The starting design is a 69-residue minibinder that lays its second and third helices across strands and loops of its target, 5-hydroxyisourate hydrolase.

Target: MSGRLTTHVLDLSRGIPATGLTLQLWKLTDGISKLLCEEVTNNDGRLNAPLLEGREMEAGCYELLFMVGDYYRRADAKASADTQREMSFFLEQIPIRFHIESSMQHYHVPLLVAPGGYSTYRGS

Starting design: HPGYTRAELRREARRVYREVVRLARRDPRNAQLLEEAEEIYDRVDYEPENIQELFLEGLRNTLRRLRAQ

A model of the two together, with the target as the first chain:
Amino acid sequence: MSGRLTTHVLDLSRGIPATGLTLQLWKLTDGISKLLCEEVTNNDGRLNAPLLEGREMEAGCYELLFMVGDYYRRADAKASADTQREMSFFLEQIPIRFHIESSMQHYHVPLLVAPGGYSTYRGS
Amino acid sequence: HPGYTRAELRREARRVYREVVRLARRDPRNAQLLEEAEEIYDRVDYEPENIQELFLEGLRNTLRRLRAQ
């Protein structure tokens, strides 16, 4: 049975899942980056389907790119109902590069994020 | 962060986490907030102190949401 690649995003600054956060999955082969998909987190801060599963699950070097600046910018606009503010954040994009060594294993790569810092790790 | 030792961060995180669990279990609709708090709490001891402080603030923010319900 093949493994899966999954992720989960928690917004530490609000204590909730990060809903509506855009992320991209890239595969890196011999110095070439290929975009595999772009997804948006659901109300649970997860994706409705794994990023990779079945025959798409291949060993190799990958990068998840999380668009956290756009997420926090949008969240601030909701809090300031009058106008949307143009602002930059310390963390605009968070790249997480990792290896999948076995297409038969589950890889969970969560992001726990605040504007000033983040944590990632291989979860379960 | 000034103001907390590693032992104080652990103790405060445990205190806040226990209250989150107590409140979140009152209503099954909070199961997701409970799961998120469990992830933060299970991971907190593996992080450097400045990230532990962000985790503690995350737990506190979840607690504030539960109390506002």
């Amino acid at each position: 049975m093949s493994g899966r690649l999954t992720t989960h995003v928690l917004d530490l600054s609000r204590g909730i899942p990060a809903t509506g956060l855009t992320l991209q999955l890239w595969k890196l082969t011999d110095g070439i980056s290929k975009l595999l998909c772009e997804e948006v987190t659901n109300n649970d801060g997860r994706l409705n389907a794994p990023l990779l599963e079945g025959r798409e699950m291949e060993a190799g070097c990958y990068e998840l790119l999380f668009m956290v600046g756009d997420y926090y910018r949008r969240a601030d606009a909701k809090a300031s109902a009058d106008t949307q503010r143009e602002m930059s954040f310390f963390l605009e994009q968070i790249p997480i590069r990792f290896h999948i060594e076995s297409s038969m294993q589950h890889y969970h790569v969560p992001l726990l994020v605040a504007p000033g810092g983040y944590s990632t790790y291989r979860g379960s | 962060h000034p103001g907390y030792t590693r032992a104080e961060l652990r103790r405060e995180a445990r205190r806040v986490y226990r209250e989150v669990v107590r409140l979140a279990r009152r209503d099954p609709r909070n199961a997701q907030l409970l799961e998120e708090a469990e992830e933060i709490y299970d991971r907190v001891d593996y992080e450097p102190e400045n990230i532990q402080e962000l985790f503690l603030e995350g737990l506190r923010n979840t607690l504030r949401r539960l109390r506002a319900q």

Helix 2 covers the target's Leu10, Ile16 and Pro17 and hydrogen-bonds to its His8 and Tyr121. Helix 3 meets target Leu12 and Leu112 and bonds to the backbone from Leu12 to Gly15. All structures and outcomes here are computed, and none is measured. Each trial alters the incumbent, the best design so far.

## Trial 1

Q: What does G58N do in helix 3?

A: The design ranks far worse, with no reliable pose. Binder Gly58 only grazes target Leu12 and Gly15, but there may be no room there for a side chain.

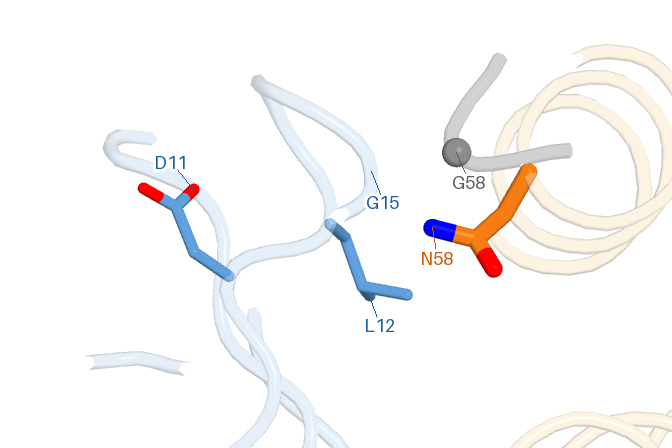
G58N, with the old residue gray, the new one orange, and target Asp11, Leu12 and Gly15 blue. These views use one predicted model apiece and draw its polar contacts as dashes; the text follows the consensus of the predictions, so the two can differ.

## Trial 2

Q: How does E39D/R65Q fare?

A: Predicted affinity falls sharply, and the binder's placement becomes uncertain. Binder Glu39 normally hydrogen-bonds to target His8 and Tyr121, and binder Arg65 to the target's Arg14 backbone. Shorter side chains may not reach, though either change could be responsible.

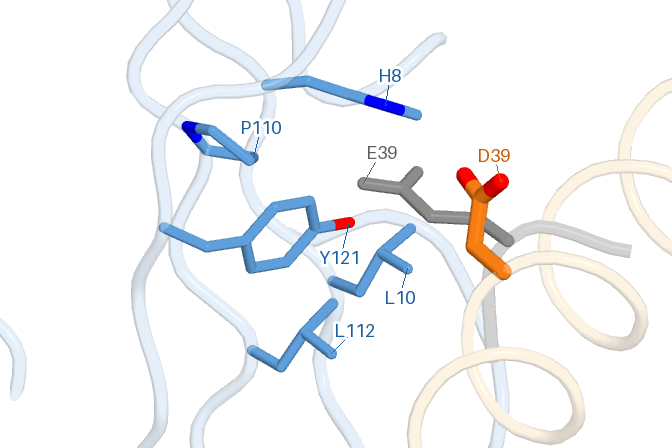
E39D beside target His8, Leu10 and Tyr121.

## Trial 3

Q: What follows from E36K/T62E?

A: It ranks far worse, and no trustworthy complex emerges. Lysine keeps a charge beside target Leu10 and Pro17, while glutamate replaces a threonine bonded to the target's Gly15 backbone. Either could disturb the fit.

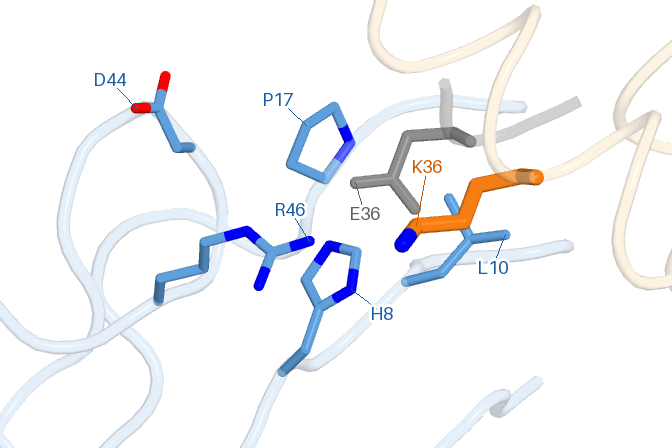
E36K laid onto the earlier pose, near target His8, Leu10 and Pro17.

## Trial 4

Q: What happens with E36N?

A: Predicted affinity rises greatly, making this the incumbent. Binder Asn36 gives up glutamate's hydrogen bond to target His8 but stays against target Leu10 and Pro17, and binder Glu39 now also meets that leucine. Removing a charge from this nonpolar patch probably outweighs the lost bond.

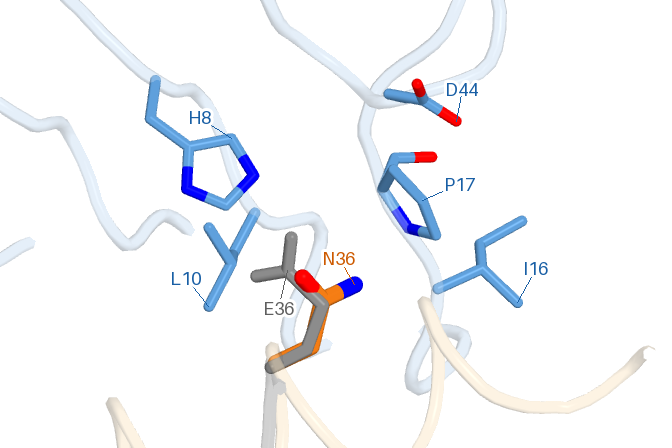
E36N among target His8, Leu10, Ile16 and Pro17.

## Trial 5

Q: How does R43K in helix 2 compare?

A: It ranks about the same, so the incumbent stays. Lysine rests against target Tyr121 as arginine does, with small contact shifts nearby. Either long, positive side chain seems to serve.

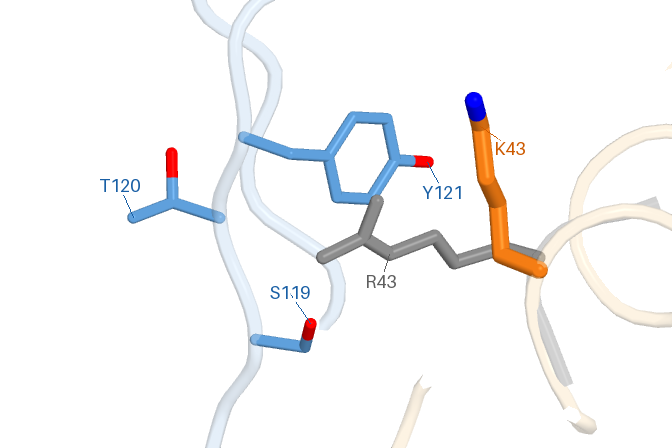
R43K with target Ser119, Thr120 and Tyr121.

## Trial 6

Q: What is the effect of E39L/N61T?

A: Predicted affinity falls steeply. Binder Leu39 still touches target Leu10 but cannot hydrogen-bond to target His8 or Tyr121. Binder Thr61 loses asparagine's bonds to the target backbone at Leu12 and Ser13, and binder Arg65 comes near the similarly charged target Arg14. Lost bonds and repulsion may both contribute.

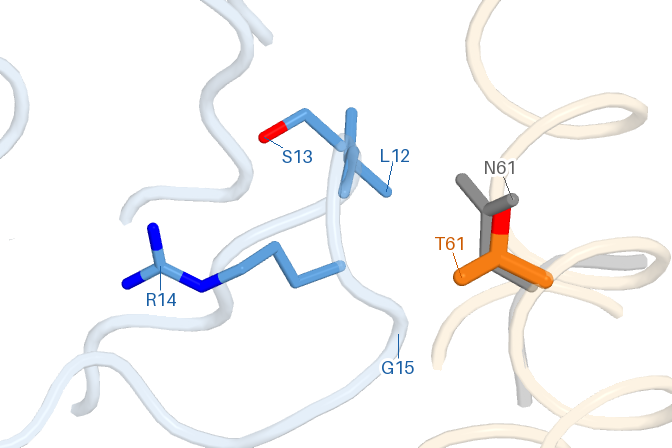
N61T alongside target Leu12, Ser13, Arg14 and Gly15.

## Trial 7

Q: Where does E35Y/T62E rank?

A: Far worse, and without a dependable pose. Tyrosine cannot keep binder Glu35's salt bridge to target Arg46. T62E has now featured in two losses, which suggests glutamate fits poorly by target Gly15, though neither trial isolates it.

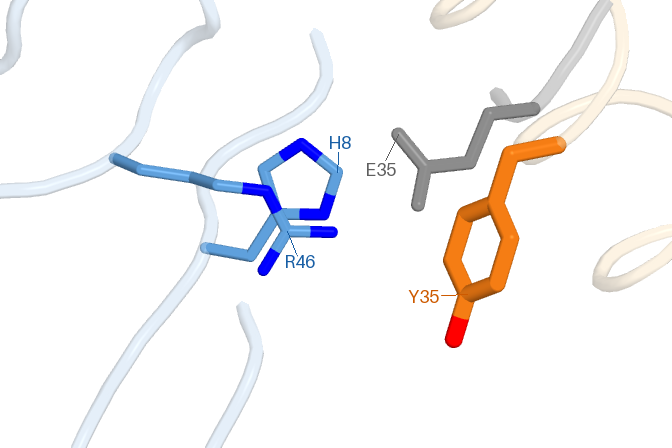
E35Y laid onto the earlier pose, near target His8 and Arg46.

## Trial 8

Q: What does L54S do in helix 3?

A: It causes a large fall in predicted affinity. Binder Leu54 lies against target Ala114 and Gly117, whereas serine only skims the surface. Binder Leu33, Ile40 and Glu47 also lose contacts, so leucine's nonpolar bulk may help seat the whole binder.

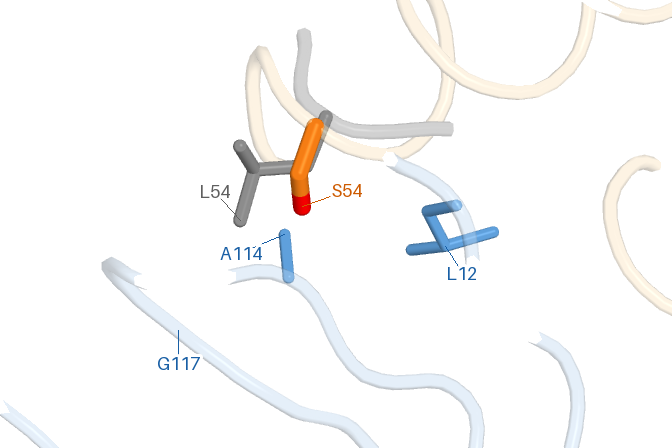
L54S facing target Leu12, Ala114 and Gly117.

## Trial 9

Q: How does R10L/V21A in helix 1 fare?

A: It ranks better and becomes the incumbent. Neither binder position makes lasting contact with the target before or after, and binder Asn36 and Glu39 even lose some packing. The contacts do not explain the gain.

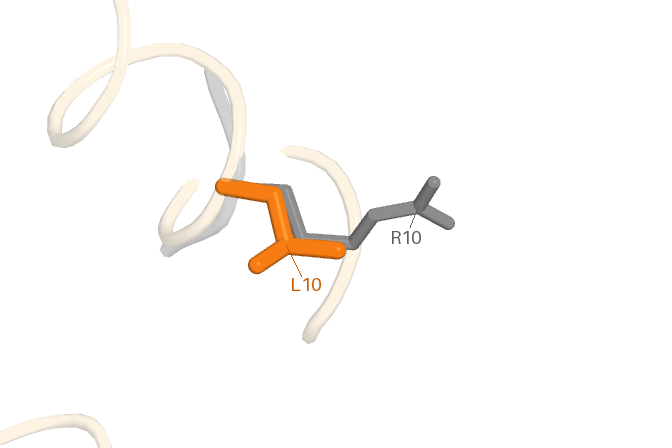
R10L, with no target residue near enough to draw.

## Trial 10

Q: What comes of N36I/F55L?

A: Predicted affinity rises, and both changes join the incumbent. Binder Ile36 spans target Leu10, Ile16 and Pro17, where asparagine reaches only Leu10. Binder Leu55 keeps phenylalanine's contacts with target Leu12 and Leu112 but leaves Ser119, and binder Gln32 gains hydrogen bonds to target Asp44 and the Asn43 backbone. Fuller nonpolar coverage is a plausible cause, but neither change is tested alone.

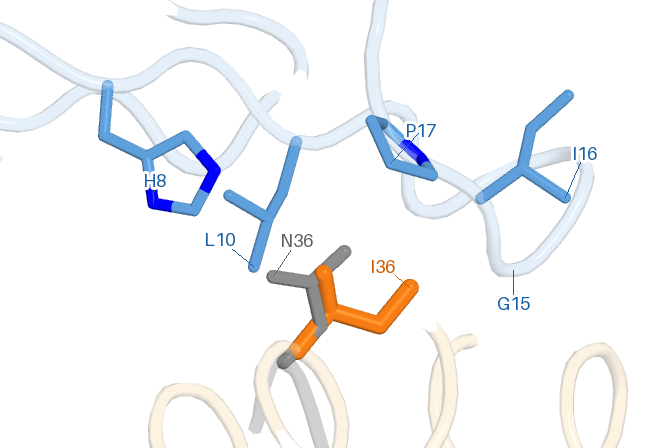
N36I amid target Leu10, Ile16 and Pro17.

## Trial 11

Q: How does E47A/L54V compare?

A: The pair ranks far worse. Alanine removes the binder loop's hydrogen bond to target Ser119, and the shorter valine meets target Ser13 instead of Gly117. Both may loosen the hold on that strand.

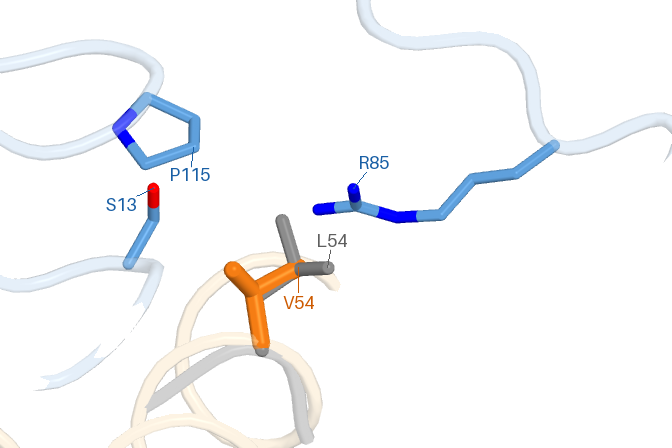
L54V near target Ser13, Arg85 and Pro115, with the old binder laid onto the new pose.

## Trial 12

Q: What happens with E39S/L54A?

A: Predicted affinity falls a long way. In the incumbent, Glu39 hydrogen-bonds to target His8 and forms a salt bridge with target Arg46. Serine does neither, and binder Ala54 merely brushes target Leu12 and Ala114. Both replacements look too short.

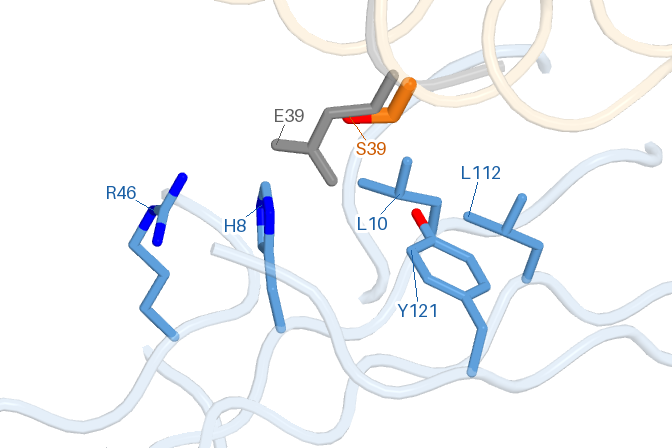
E39S with target His8, Leu10 and Arg46.

## Trial 13

Q: What does E39A do by itself?

A: It ranks far worse. The links to target His8 and Arg46 vanish and the pose shifts, leaving binder Ala39 against target Leu12 and Leu112. Binder Glu35 loses its salt bridge too, suggesting that Glu39 holds helix 2 in register.

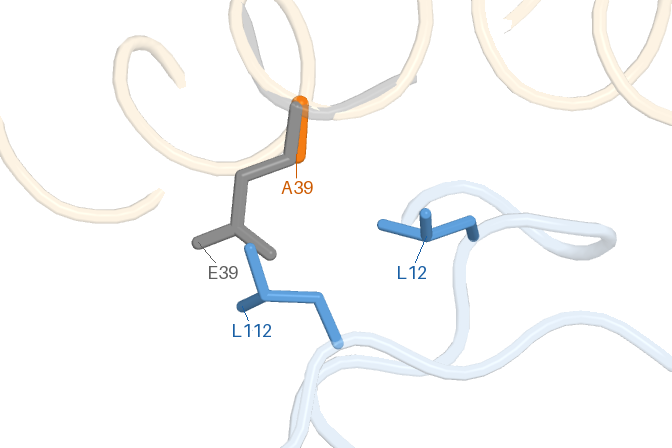
E39A by target Leu12 and Leu112, with the old binder laid onto the new pose.

## Trial 14

Q: What is the result of I51T/L54P?

A: Predicted affinity falls heavily. Binder position 51 hardly reaches the target with either residue, while proline gives up the contact with target Gly117. Proline also lacks a backbone amide hydrogen and may distort helix 3.

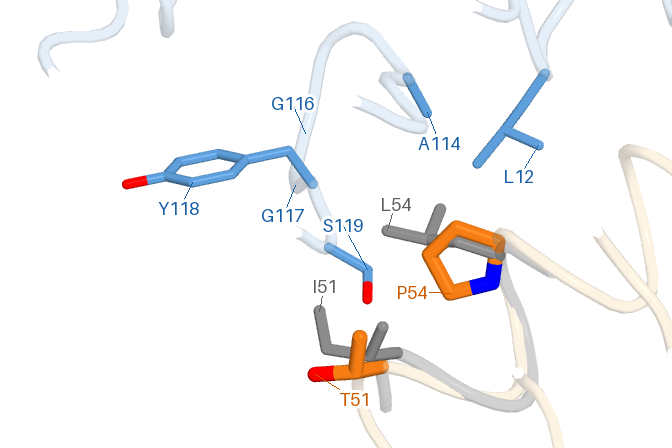
I51T/L54P near target Leu12, Ala114, Gly117, Tyr118 and Ser119.

## Trial 15

Q: Where does I40Y/L54E rank?

A: Far worse than the incumbent. Binder Tyr40 adds hydrogen bonds to the target backbone at Asp11 and Leu12, but binder Glu39 trades target His8 and Arg46 for Tyr121. Binder Glu54 also puts a charge against nonpolar target Leu12 and Ala114. These costs apparently exceed the value of the new bonds.

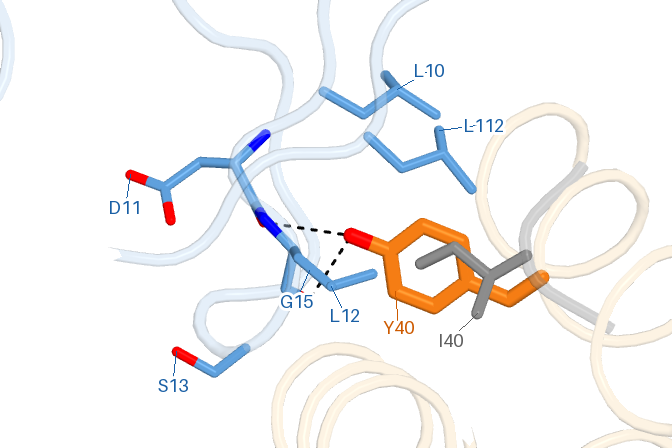
I40Y beside target Leu10, Asp11, Leu12 and Gly15.

## Trial 16

Q: How does I36D/L54D fare?

A: Predicted affinity falls drastically, and the binder cannot be placed with confidence. Short acids replace the nonpolar side chains covering the target's Leu10 patch and Gly117. Stripping water from those charges is probably costly.

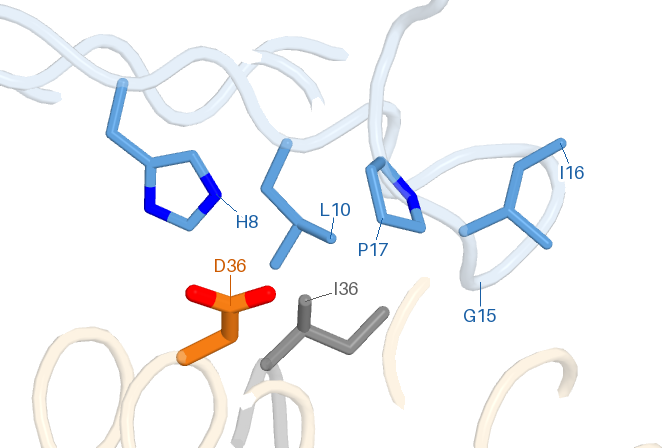
I36D among target His8, Leu10, Ile16 and Pro17.

## Trial 17

Q: What follows from R43Y?

A: The design ranks far worse. In the incumbent, Arg43 touches target Leu112 and Tyr121 and hydrogen-bonds to target Ser119. Tyrosine retains only Tyr121, and binder Glu39 and Ile40 lose packing. Since lysine is tolerated in an earlier incumbent, the site may prefer flexibility or positive charge.

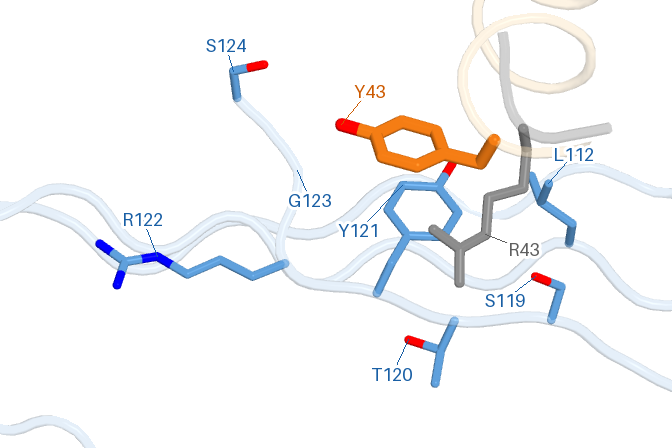
R43Y with target Leu112, Ser119 and Tyr121.

## The final design

The best design is the incumbent from trial 10, carrying R10L/V21A/E36I/F55L relative to the start. It ranks far better than the starting design, and its interface is predicted with confidence.

Final design: HPGYTRAELLREARRVYREVARLARRDPRNAQLLEIAEEIYDRVDYEPENIQELLLEGLRNTLRRLRAQ

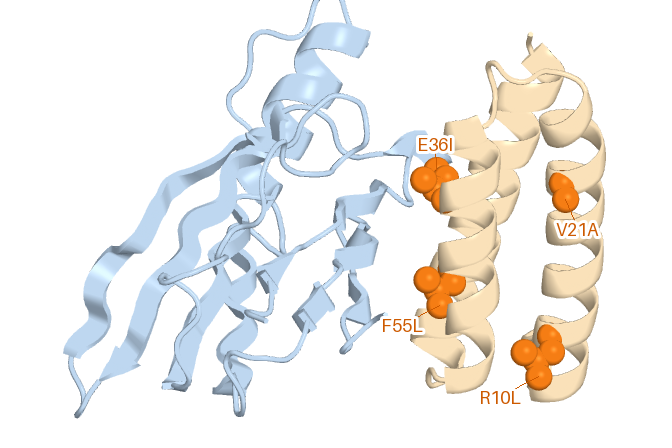
The final complex, with the target pale blue, the binder pale orange and the changed side chains as orange spheres.

## What this target wants

The predictions favor a nonpolar center with polar anchors around it. Binder position 36 does best uncharged, with isoleucine covering target Leu10, Ile16 and Pro17 in the top design. Leucine is favored at binder position 54, while binder Ile40 and Leu55 cover target Leu12.

Among the anchors, the predictions favor binder Glu39 for target His8 and Arg46, and arginine or lysine at binder position 43. Binder Glu35, Glu47, Asn61 and Thr62 also appear worth keeping for their salt bridge and hydrogen bonds, although the evidence comes only from paired changes.

In the binder, the predictions argue against enlarging Gly58 to asparagine, shortening Glu39 or Leu54, and placing tyrosine at 43. With less certainty, they also disfavor charge at 36, 54 or 62.